User: A lone histidine sits beside a run of leucines on the helical face of my target, a bacterial HEAT repeat domain-containing protein.

The target is: MSDRPDELKKLSEIAADMKLPSDIRRKAIEQLGAIYTHEALLVLLDIAANENLVNKDRDLALKQAREVIKKTSPQ

My starting antibody Fv is: VH: EVQLQQSGAELVKPGASVKLSCKASGYTFTDSLMHWVKQRPGRGLEWIGRIYPDNGDTKYNEKFKSKATLTVDKPSSTAYMQLSSLTSEDSAVYYCARLNIGGGLAIDYWGQGTTLTVSS VL: QAVVTQESALTTSPGETVTLTCRSSTGAVREWHMPNWVQEKPDHLFTGLIGGTSNRVPGVPARFSGSLIGNKAALTITGAQTEDEAIYFCALLKNKSWVFGGGTKLTVL

How do they meet?

Reply: That histidine, target H38, lies against HC D31 and Y52, while target L41, L42 and L45 offer a hydrophobic surface flanked by charges. HC and LC mark the binder's heavy and light chains, each numbered sequentially. Every structure and outcome here is computed, and no experiment backs them.

User: True or false: the LC N95H variant would outperform the starting design.

Reply: False, the two are predicted to tie. Asparagine and histidine both merely graze target A49 and E51 from CDR-L3, so the start remains the current lead.

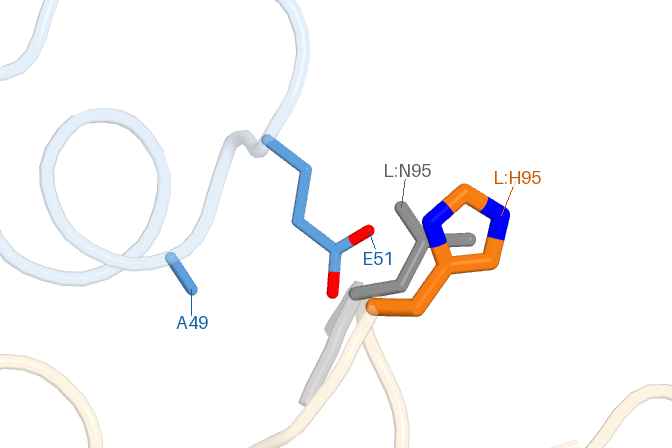
LC N95H near target A49 and E51, with the old side chain gray, the new one orange and target residues blue. The close-ups each come from a single predicted structure, whose polar contacts are dashed; the description keeps to bonds found in a majority of the models.

User: Does HC Y52F strengthen the binder's hold?

Reply: No, predicted binding stays roughly where it was. This CDR-H2 ring loses its hydrogen bond to target H38 but rests against H38, E39 and L42, suggesting the hydroxyl adds little. Tyrosine stays.

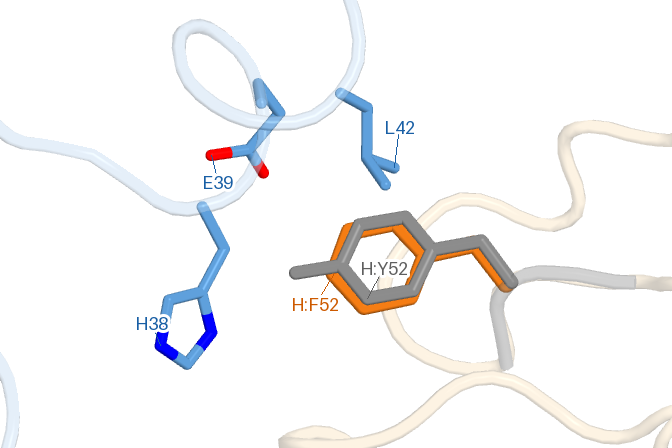
HC Y52F beside target H38, E39 and L42.

User: How would HC L105V with LC R30M change the interaction?

Reply: The pair is predicted to weaken it greatly. HC L105 in CDR-H3 normally lies against target L45 and I69, while LC R30 in CDR-L1 brushes target N55. The variant cannot be placed reliably, so its contacts are unknown. Valine may be too short, but neither swap is isolated, and both are dropped.

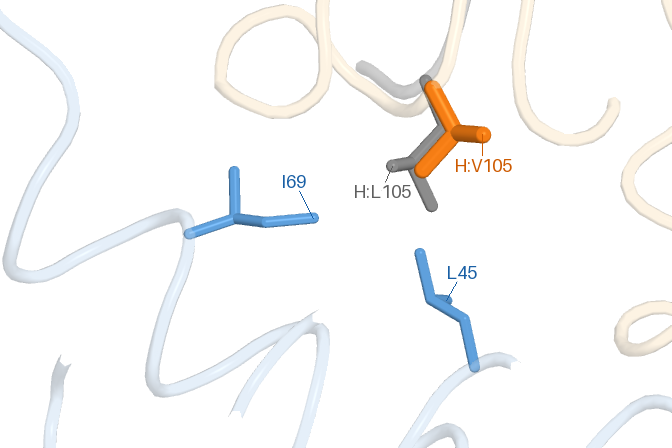
HC L105V with target L45 and I69.

User: True or false: HC I101L would beat the current lead.

Reply: True, it is predicted to bind better. In CDR-H3, isoleucine meets only target L41, whereas leucine also reaches H38 and L42. Moving the branch farther from the backbone probably improves the fit. This variant becomes the current lead.

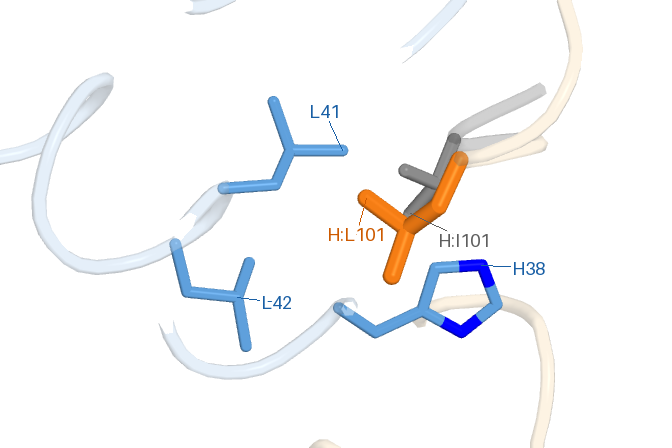
HC I101L against target H38, L41 and L42.

User: Does HC L101I with LC H33D tighten the hold?

Reply: No, modelled binding gets weaker. Isoleucine gives up target H38 and L42, and the CDR-L1 aspartate only skims target R58, where histidine had no steady contact. Lost packing is a plausible cause, though aspartate may contribute. Neither is kept.

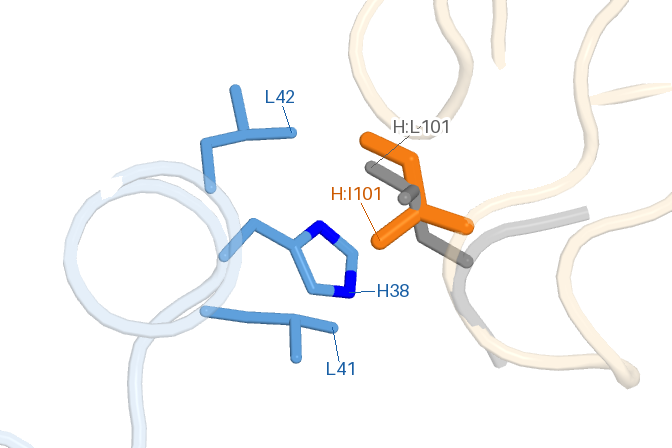
HC L101I beside target H38, L41 and L42.

User: How would HC G103R with LC G52L affect binding?

Reply: They are expected to strengthen it. HC G103 in CDR-H3 hardly reaches target I69 and S73, while arginine lies along target Q75 and hydrogen-bonds to its backbone. In CDR-L2, leucine turns a glancing contact with target R66 into packing.

Meanwhile, HC L101 loses target L42, and HC G102 loses a backbone hydrogen bond to target S73. The added reach apparently outweighs this. Both swaps join the current lead, with neither credited alone.

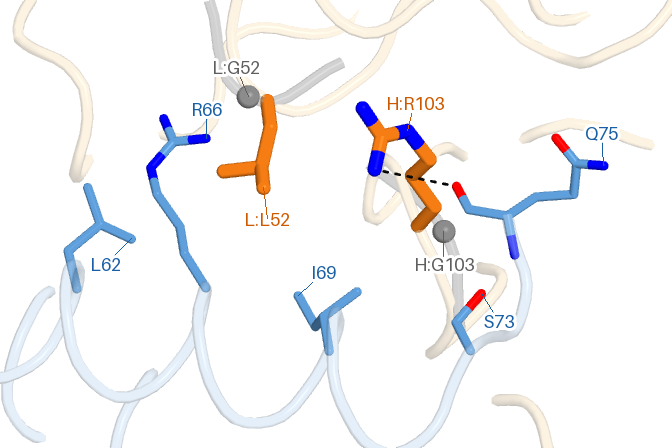
HC G103R and LC G52L among target L62, R66, I69, S73 and Q75.

User: True or false: LC K96F would improve on that.

Reply: False, the prediction is a tie. The CDR-L3 lysine just brushes target D46, while phenylalanine covers D46, A49 and N50. However, HC R103 stops packing against target Q75, perhaps cancelling the gain. Lysine stays.

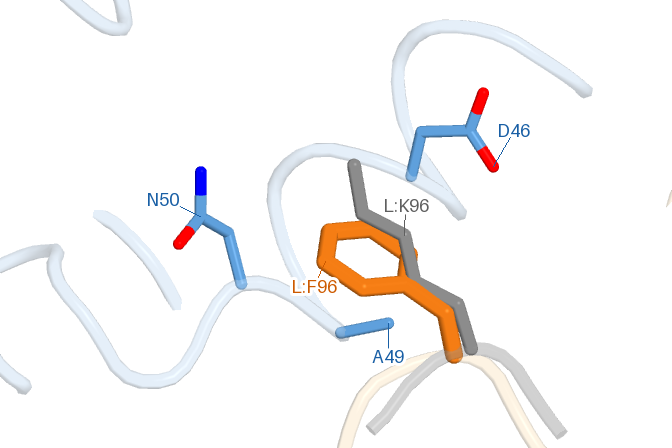
LC K96F beside target D46, A49 and N50.

User: Does HC G102F strengthen binding?

Reply: No, computed binding weakens, so glycine stays. Where this CDR-H3 glycine grazes target I69 and S73, phenylalanine meets S73 and P74 and makes a backbone hydrogen bond to S73. HC R103 loses its packing against target Q75, and the loop may need glycine's flexibility or small size.

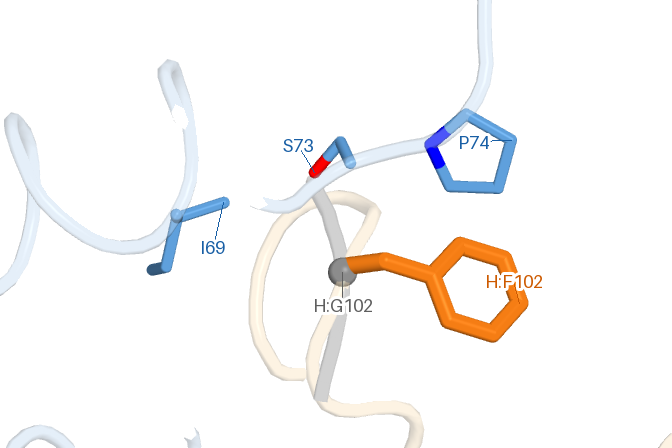
HC G102F near target I69, S73 and P74.

User: What would LC L52Y do to the interaction?

Reply: It is predicted to weaken it. Leucine leans on target R66; tyrosine keeps that contact, hydrogen-bonds to R66 and reaches target L62. These contacts don't explain the decline. Leucine is retained.

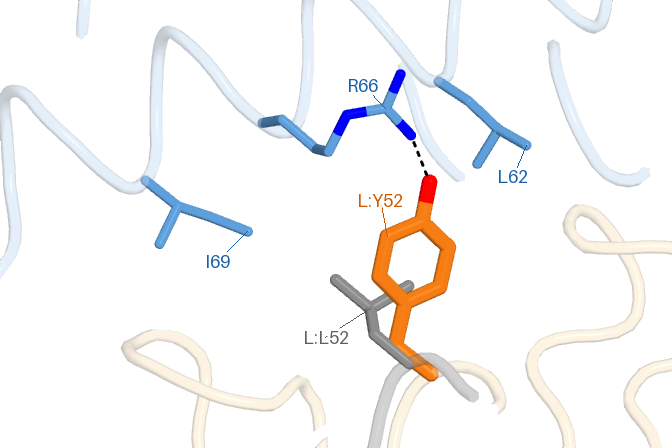
LC L52Y with target L62, R66 and I69.

User: True or false: HC L105F with LC N55S would outperform the current lead.

Reply: False, it is expected to underperform. Phenylalanine keeps leucine's contact with target L45 but loses I69, while neither residue at LC position 55 in CDR-L2 steadily touches the target. A poorly fitting ring seems likelier than an indirect effect of serine, but both are dropped.

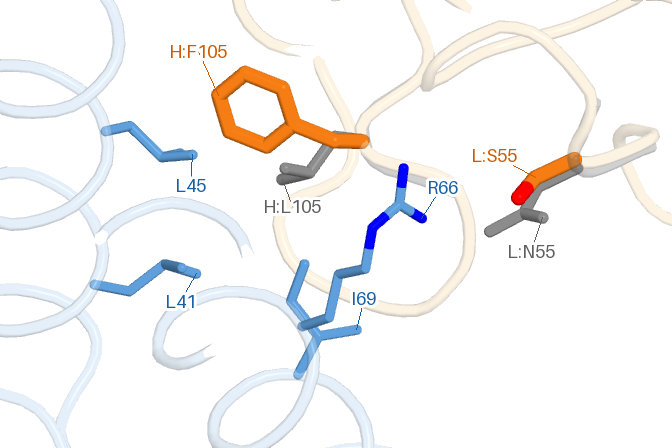
HC L105F and LC N55S, with target L41, L45, R66 and I69.

User: Does LC W32F give a firmer hold?

Reply: Yes, predicted binding strengthens. Both CDR-L1 rings nestle against target A48, N55, R58 and D59, but LC K96 now settles onto target A49 and N50. The smaller ring may let the neighboring loop sit closer. The current lead takes this swap.

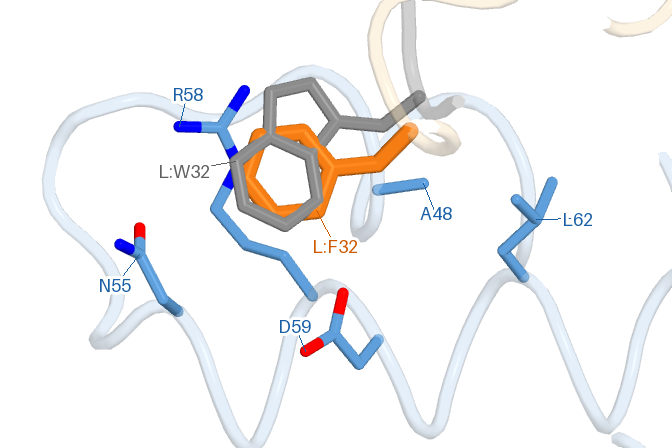
LC W32F among target A48, N55, R58, D59 and L62.

User: How would HC L101I alone change things now?

Reply: It would weaken modelled binding. Both isomers touch target H38 and L41, so the contacts offer no explanation, though the result agrees with the earlier preference for leucine's shape. Leucine stays.

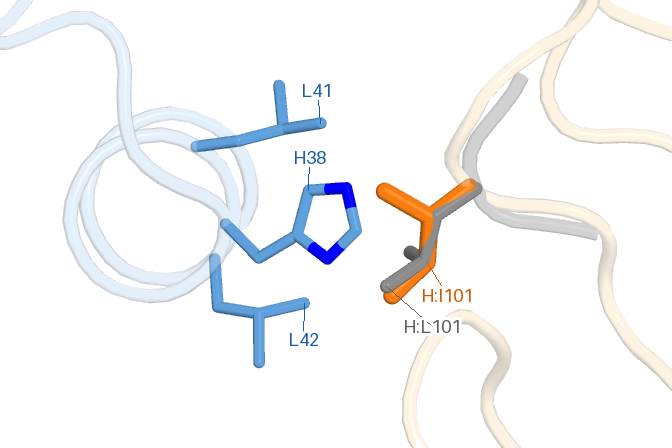
HC L101I near target H38, L41 and L42.

User: True or false: HC Y52L with HC G102K would bind better.

Reply: False, the pair is predicted to bind worse. Leucine keeps tyrosine's contact with target L42 but loses E39. Lysine replaces glycine's light touch with a backbone hydrogen bond to target S73, and LC R30 gains packing against target N55. Losing the ring, the glycine or both could be responsible. Neither swap is kept.

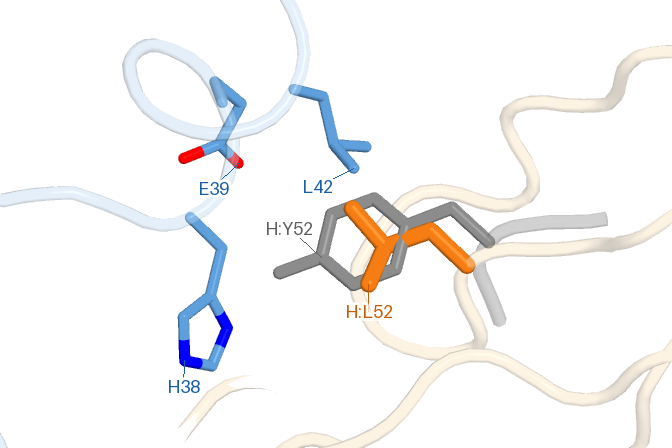
HC Y52L beside target H38, E39 and L42.

User: Does LC N95H strengthen the current lead's hold?

Reply: No, predicted binding is about the same. Either residue now rests against target E51 and makes a backbone hydrogen bond with it, which may explain why the side chain matters little. Asparagine stays.

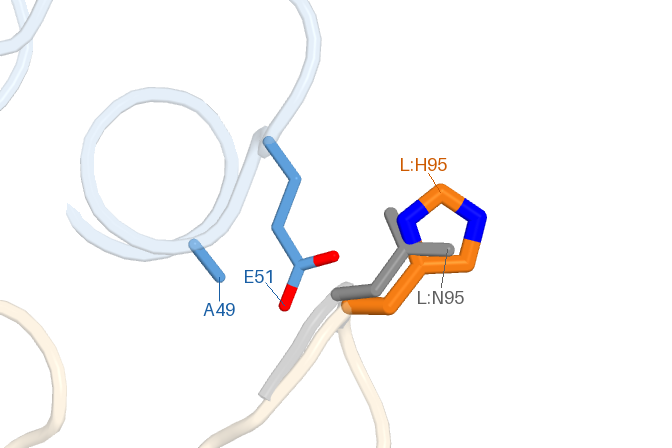
LC N95H with target A49 and E51.

User: How would LC F32H alter the interaction?

Reply: It is expected to weaken it. Histidine stays against target N55 and R58 and hydrogen-bonds to D59, but loses phenylalanine's packing with A48 and D59. Elsewhere, LC R30 gains target N55 and HC Y52 loses target E39. This spot seems to value nonpolar coverage over a hydrogen bond, and phenylalanine stays.

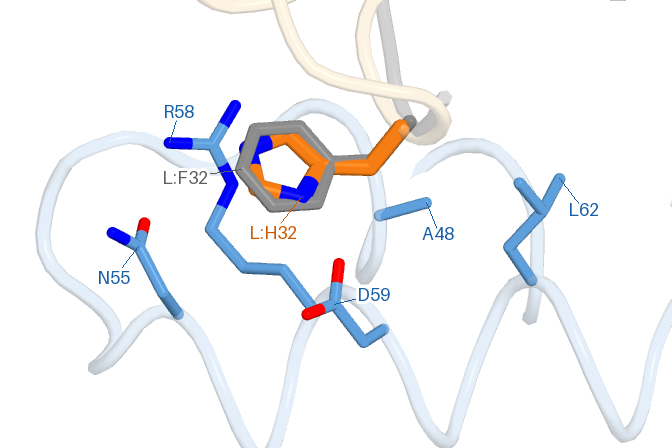
LC F32H among target A48, N55, R58, D59 and L62.

User: True or false: HC L101V with LC R30N would outperform the current lead.

Reply: False, it is predicted to fall far behind. Valine keeps target L41 but loses H38, and asparagine forfeits the salt bridge that LC R30 now makes with target D59. Packing also disappears between HC Y52 and target E39, LC N95 and target E51, and LC K96 and target A49. Shortening both side chains may loosen the whole interface, though their shares can't be separated. Both swaps are dropped.

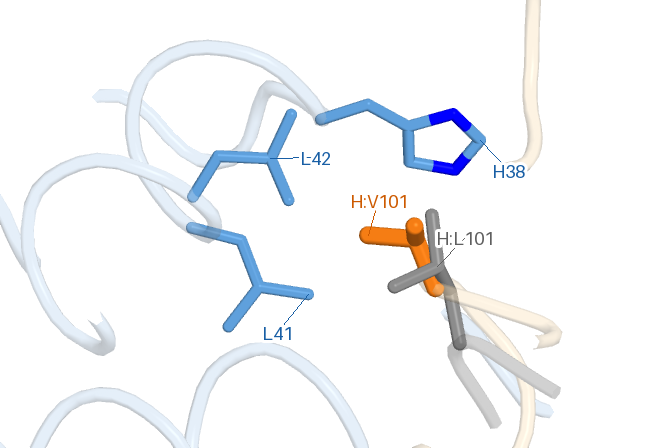
HC L101V near target H38, L41 and L42.

User: Which design comes out best overall?

Reply: The one carrying HC I101L, HC G103R, LC G52L and LC W32F. It is predicted to bind far better than the start, with a confidently modelled interface.

Its sequence is: VH: EVQLQQSGAELVKPGASVKLSCKASGYTFTDSLMHWVKQRPGRGLEWIGRIYPDNGDTKYNEKFKSKATLTVDKPSSTAYMQLSSLTSEDSAVYYCARLNLGRGLAIDYWGQGTTLTVSS VL: QAVVTQESALTTSPGETVTLTCRSSTGAVREFHMPNWVQEKPDHLFTGLIGLTSNRVPGVPARFSGSLIGNKAALTITGAQTEDEAIYFCALLKNKSWVFGGGTKLTVL

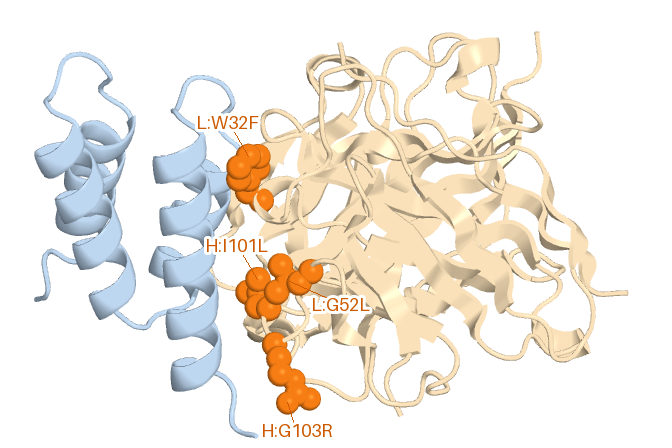
The whole final complex, with the target pale blue, the binder pale orange and side chains that differ from the start as orange spheres.

User: What does this target want from a binder?

Reply: The predictions favor well-fitted hydrophobic side chains at the center: leucine at HC 101 against target H38 and L41, and leucine at HC 105 against target L45 and I69. HC L33 and LC M34 add cover for target L42 and L45, respectively. Tyrosine or phenylalanine suits HC 52, and phenylalanine is the best ring tried at LC 32.

Around that center, the models pair opposite charges: HC K59 with target D46, LC R30 with target D59, LC E31 with target R66, and LC K94 with target E51. LC N95 and K96 add backbone hydrogen bonds and tolerate the swaps tried. HC R103 and LC L52 are favored together, although neither is a clear contact in the final model.

The predictions argue against isoleucine at HC 101, histidine at LC 32, tyrosine at LC 52 and bulk at HC G102. Valine at HC 101, leucine at HC 52 and replacements for HC L105 or LC R30 also look risky, though they appear only in paired swaps. Overall, the predictions favor a side chain whose shape fits over one that merely adds a hydrogen bond.